# Nanobody designs against Lactiplantibacillus plantarum hemagglutinin

Target, hemagglutinin (possibly one domain of it): MWDDVKPTQPDNPKSKIPKSFELDVNGEKIWVNPNATKHMVEYSRRKVIPEGEITESQKITEQQLLTSLRAAVKEAMSRGYTYEVPIRIDNWELIFSSPRRVGQLPVLIHARYIP

Starting nanobody, numbered sequentially like the target: EVQLQASGGGLVQAGGSLRLSCAASGRTLSFHPVAWFRQAPGKEREFVTAINWNGGRTSYTDSVKGRFTISRDNAKNTVYLEMNSLKPEDTAVYYCATTRGGFGVNPNIERFIAYWGQGTQVTVSS

All structures and changes in binding described here are computed predictions, unconfirmed by measurement.

## 1. F112L

The binder bearing F112L is predicted to hold the target better than the starting design. In CDR3, F112 rests against target G80, while leucine reaches both G80 and Y81. Binder N54 also gains a hydrogen bond to target E28, and binder F103 loses contact with target P106. A smaller, branched side chain may fit this loop better than a flat ring. The design becomes the baseline.

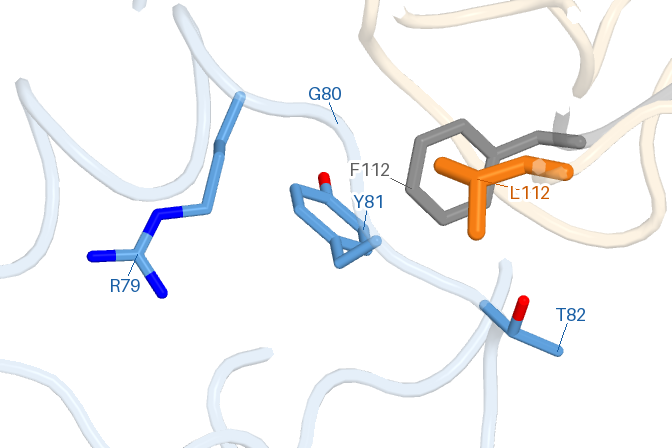
F112L beside target R79, G80, Y81 and T82, with the old side chain gray, the new one orange and target residues blue. Throughout, dashed lines are the polar contacts of just the one model drawn; a bond that most other predictions lack is treated as absent in the text.

## 2. R57I and F103G

Together, R57I and F103G are classed as affinity-enhancing in the prediction. In CDR2, isoleucine keeps arginine's packing against target E28 but gives up the salt bridge to it and a hydrogen bond to the target N26 backbone. Binder N52 and N54 lose their bonds to E28 too.

In CDR3, glycine removes a ring that lay against target E28, M77 and Y81. Binder G102 now makes a backbone-to-backbone hydrogen bond with target Y81, binder R111 bonds to the backbone of target R79, and binder W53 gains contact with target L105. Losing the ring may let CDR3 settle closer, though neither mutation is tested alone. Both carry forward.

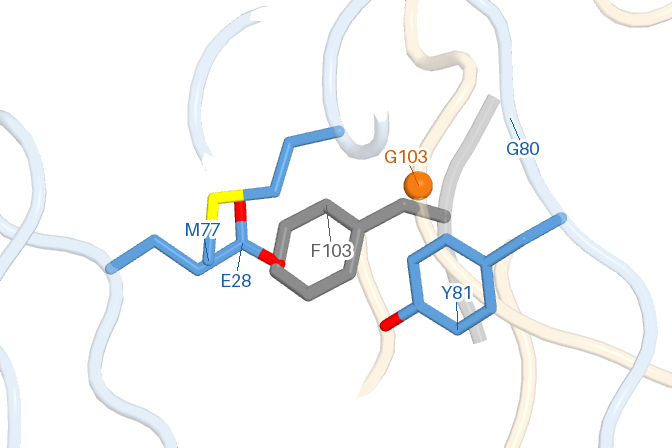
F103G with target E28, M77, G80 and Y81.

## 3. N52L and N108F

On this prediction, N52L with N108F would make binding much weaker. Leucine in CDR2 packs against target E28, which asparagine only grazed. Phenylalanine in CDR3 finds no steady partner, where N108 brushed target S78 and R79. Binder V105 gains a backbone bond with S78, but binder R111 loses its bond to R79. These modest shifts do not readily explain so large a drop. The baseline stays.

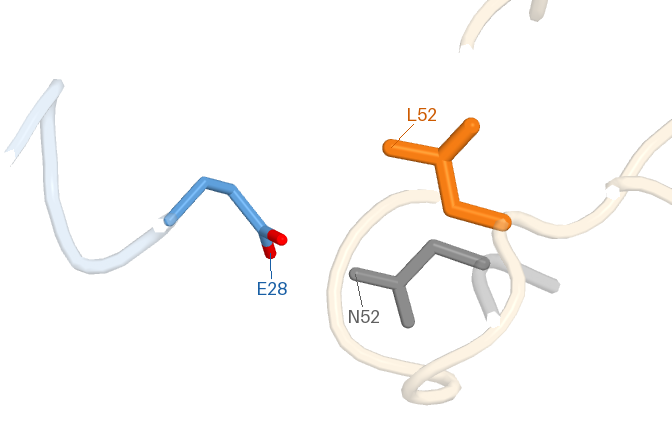
N52L next to target E28.

## 4. I57R and L112Y

I57R with L112Y is expected to leave the binder attached less tightly. Arginine restores the salt bridge to target E28, and tyrosine adds a hydrogen bond to the target G80 backbone while still packing on G80 and Y81. However, the bond from binder R111 to target R79 disappears. The new polar contacts bring no net benefit, and both mutations are dropped.

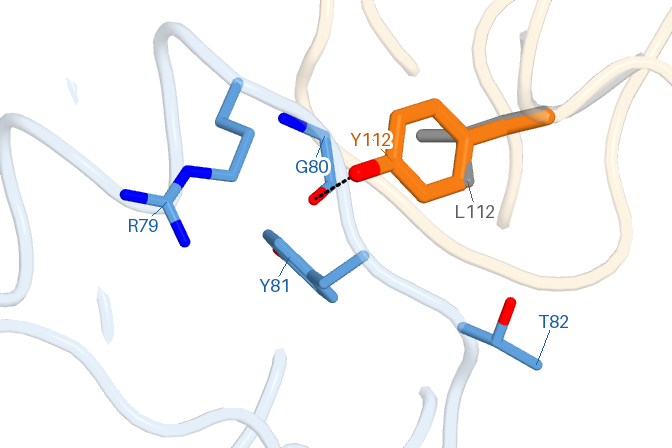
L112Y with target R79, G80, Y81 and T82.

## 5. G101K and G102D

With G101K and G102D, the modelled binder holds the target far worse than the baseline. These CDR3 glycines lie along target Y81 to Y83, with G102 bonded to the Y81 backbone. The mutant has no reliable pose, so its contacts are unknown. Charged side chains may crowd this stretch or prevent a backbone shape that glycine allows. Neither is kept.

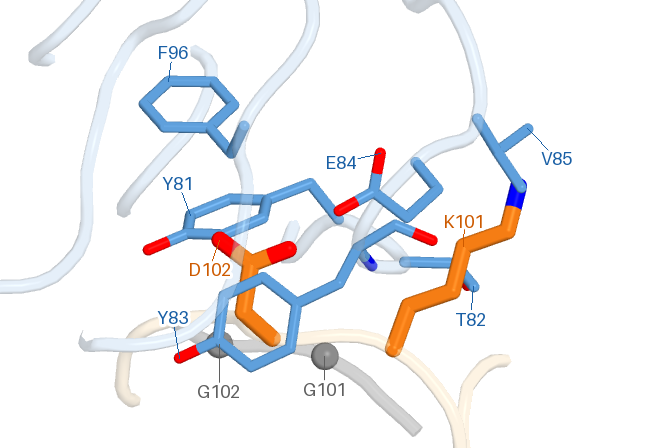
G101K and G102D laid onto the earlier design's pose, with target Y81, T82, Y83, E84, V85 and F96.

## 6. L112Y

L112Y alone is computed to be affinity-reducing. Tyrosine keeps leucine's contacts with target G80 and Y81 and extends to R79, but binder R111 again loses its bond to the R79 backbone. The ring may disturb its neighbor, and this mutation could suffice to explain design 4. Leucine stays.

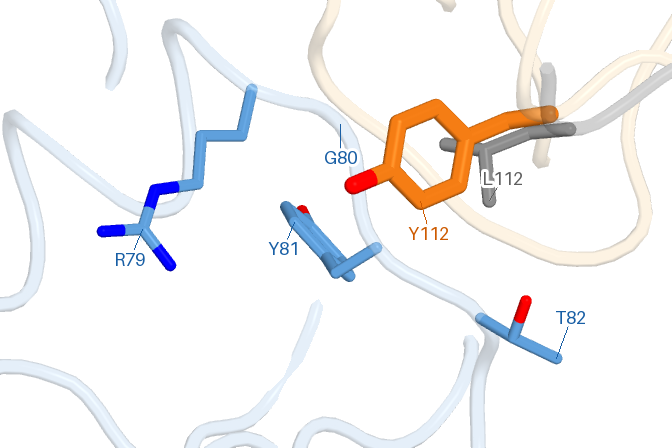
L112Y against target R79, G80, Y81 and T82.

## 7. W53Y, G101L and G102K

The prediction for W53Y, G101L and G102K together is much weaker binding. In the baseline, W53 of CDR2 packs against target Q104, L105 and P106, while the glycines follow the target's Y81 loop. The mutant cannot be placed with confidence. Its resemblance to design 5 points toward the glycines, although W53Y may contribute. The baseline is unchanged.

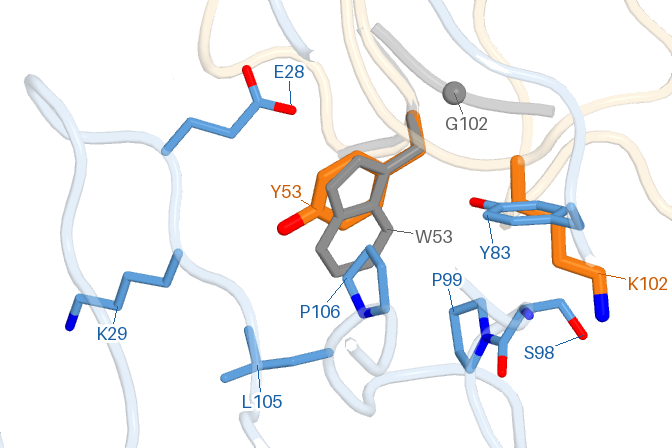
W53Y and G102K laid onto the earlier design's pose, with target E28, K29, Y83, S98, P99, L105 and P106.

## 8. G101N

G101N probably leaves the binder far less tightly bound, according to the calculation. G101 only skims target Y81, T82 and Y83, yet replacing it with a modest, uncharged side chain is enough to leave no dependable pose. Its value seems to lie in its small size or backbone freedom. Glycine is retained.

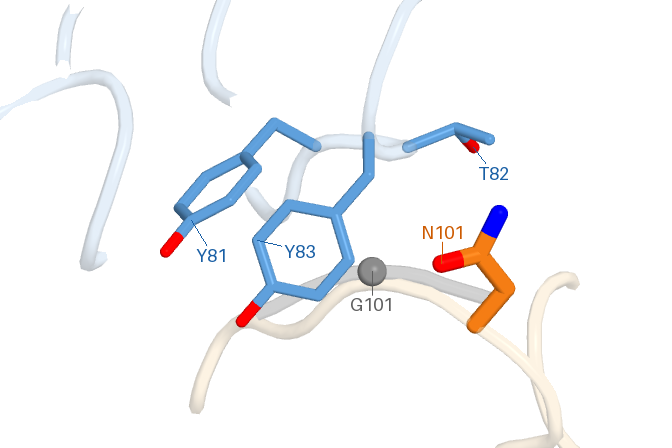
G101N beside target Y81, T82 and Y83.

## 9. S30G, W53H and G104A

The binder carrying S30G, W53H and G104A is predicted to stick better than the baseline. In CDR1, glycine grazes target V102 as serine did. Histidine keeps only target P106 of tryptophan's partners, and alanine in CDR3 preserves the backbone bond with M77 in the target helix. Binder framework residue N74 now packs on target V102, while binder L112 loses target Y81.

Alanine might stiffen CDR3, or the smaller residues might let the framework approach, but the effects cannot be separated. All three enter the baseline.

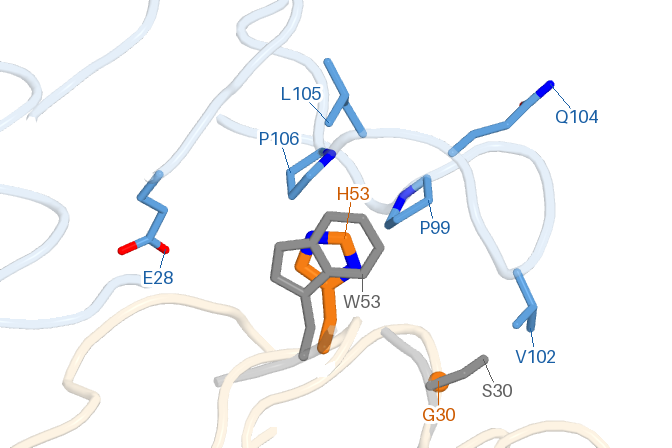
W53H and S30G with target E28, P99, V102, Q104, L105 and P106.

## 10. L112Q

L112Q is predicted to be roughly affinity-neutral. Glutamine packs against target G80 just as leucine does. Since the aromatic residues fare worse here, size and shape appear to matter more than hydrophobicity. The baseline keeps leucine.

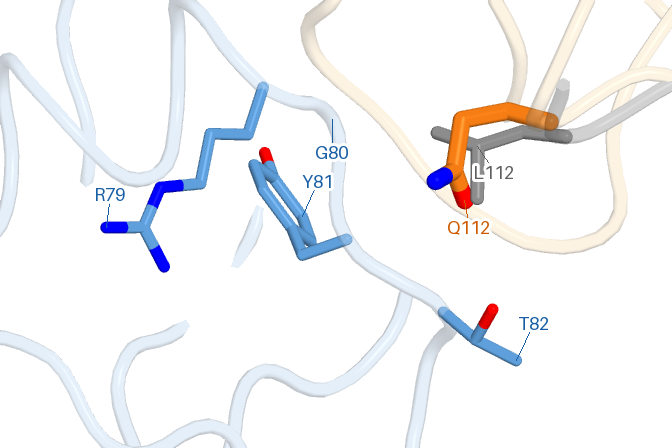
L112Q near target R79, G80, Y81 and T82.

## 11. G102E

As modelled, G102E would weaken binding greatly. Glutamate keeps the backbone bond with target Y81 and adds packing on Y81 and Y83, but binder R100 loses its backbone bond with Y83. A side chain here may pry the two backbones apart, which would also fit designs 5 and 7. Glycine stays.

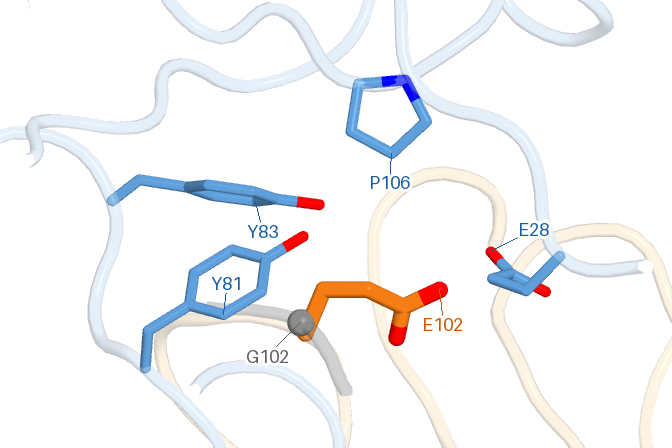
G102E among target E28, Y81, Y83 and P106.

## 12. R100V, G102R and G103L

R100V, G102R and G103L are expected to loosen the binder's hold considerably. They alter both CDR3 residues that pair with the backbone of target Y83 and Y81, and add bulk where G103 lightly meets target E28, M77, G80 and Y81. No convincing pose emerges. Given design 11, replacing G102 could be enough, so little can be concluded about the other two. None carries forward.

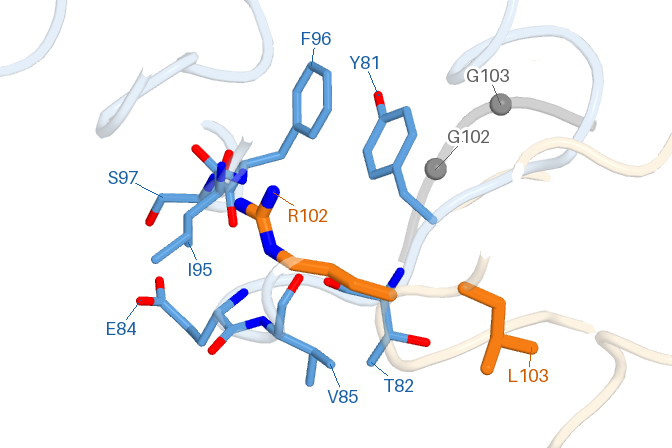
G102R and G103L laid onto the earlier design's pose, with target Y81, T82, E84, V85, I95, F96 and S97.

## 13. I57E

With I57E, the binder is predicted to hold about as well as the baseline. Packing against target E28 gives way to a like charge close to it, while binder N52 regains its hydrogen bond to E28. That bond may offset the repulsion, or the position may simply matter little. Isoleucine remains.

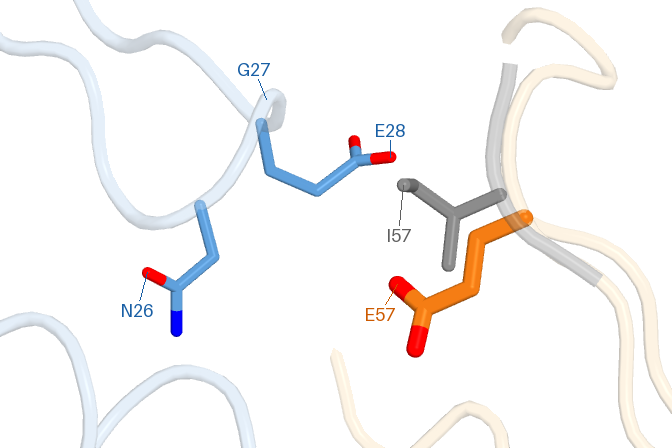
I57E near target N26, G27 and E28.

## 14. R100S, G103A and L112Y

The combination of R100S, G103A and L112Y is computed to be strongly affinity-reducing. Serine loses arginine's backbone bond with target Y83 and only brushes T82 and Y83. Alanine, like glycine, makes little contact, and tyrosine adds target R79 to its packing on G80. The lost bond echoes design 11, but L112Y was already unfavorable, so no single cause is established. The baseline stands.

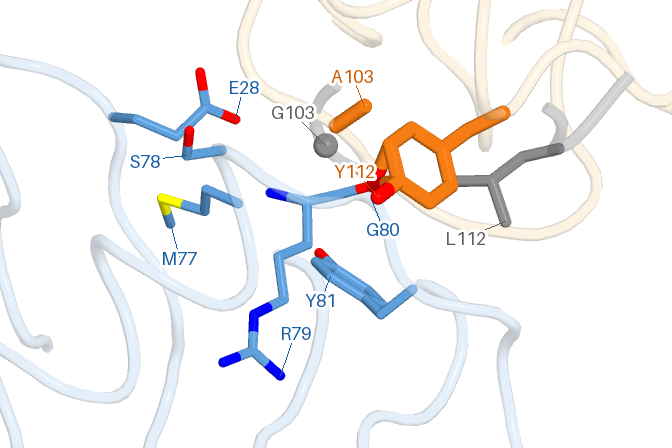
L112Y and G103A with target E28, M77, S78, R79, G80 and Y81.

## 15. H53S

On this prediction, H53S would make little difference to binding. Histidine packs against target P106, whereas serine has no steady contact, suggesting that this packing contributes little. The baseline keeps histidine.

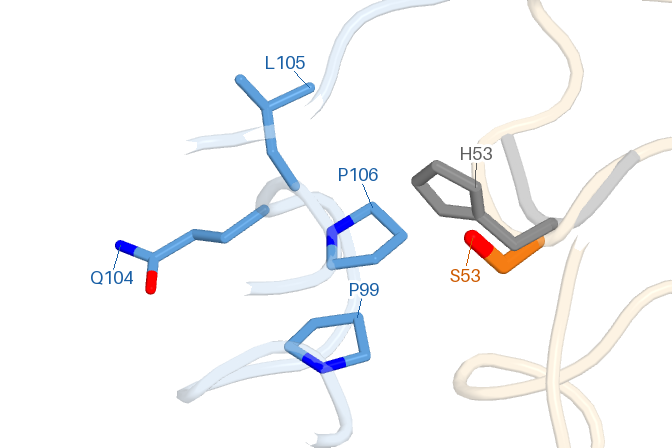
H53S opposite target P99, Q104, L105 and P106.

## Final design and target preferences

Design 9 is the best overall, carrying S30G, W53H, R57I, F103G, G104A and F112L. It is predicted to bind far better than the starting nanobody, with a confidently modelled interface.

Final sequence: EVQLQASGGGLVQAGGSLRLSCAASGRTLGFHPVAWFRQAPGKEREFVTAINHNGGITSYTDSVKGRFTISRDNAKNTVYLEMNSLKPEDTAVYYCATTRGGGAVNPNIERLIAYWGQGTQVTVSS

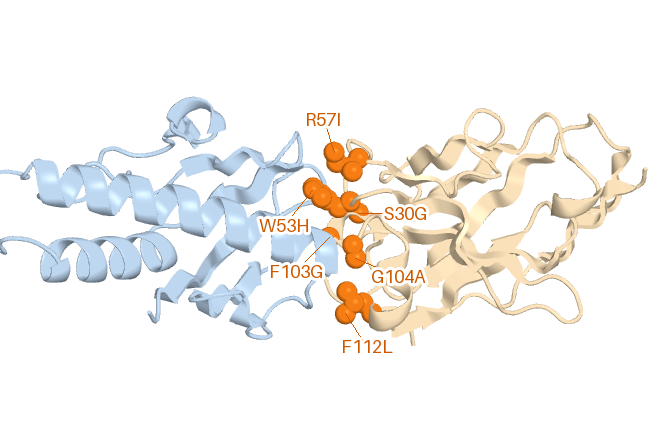
The final complex, with the target pale blue, the binder pale orange and side chains that differ from the start shown as orange spheres.

The predictions favor a CDR3 that lies close along target M77 to Y83 and bonds to its backbone: binder R100 with Y83, G102 with Y81, A104 with M77 and N106 with S78. Glycine is favored at binder 101 and 102, each sensitive even to a single mutation. Glycine at 103 and alanine at 104 suit this arrangement, though both arrived alongside other changes. Binder F31 packs on target S98, P99, R101 and V102, H32 on Y83, and N74 on V102, but these positions were never varied.

At binder 112, a medium, nonaromatic side chain such as leucine or glutamine is preferred. Positions 53 and 57 look permissive, with no evident need for a large ring at 53 or a salt bridge to target E28. The predictions argue against aromatics at 112, the N52L and N108F pair, and above all changes that disrupt CDR3's backbone pairing with target Y81 and Y83.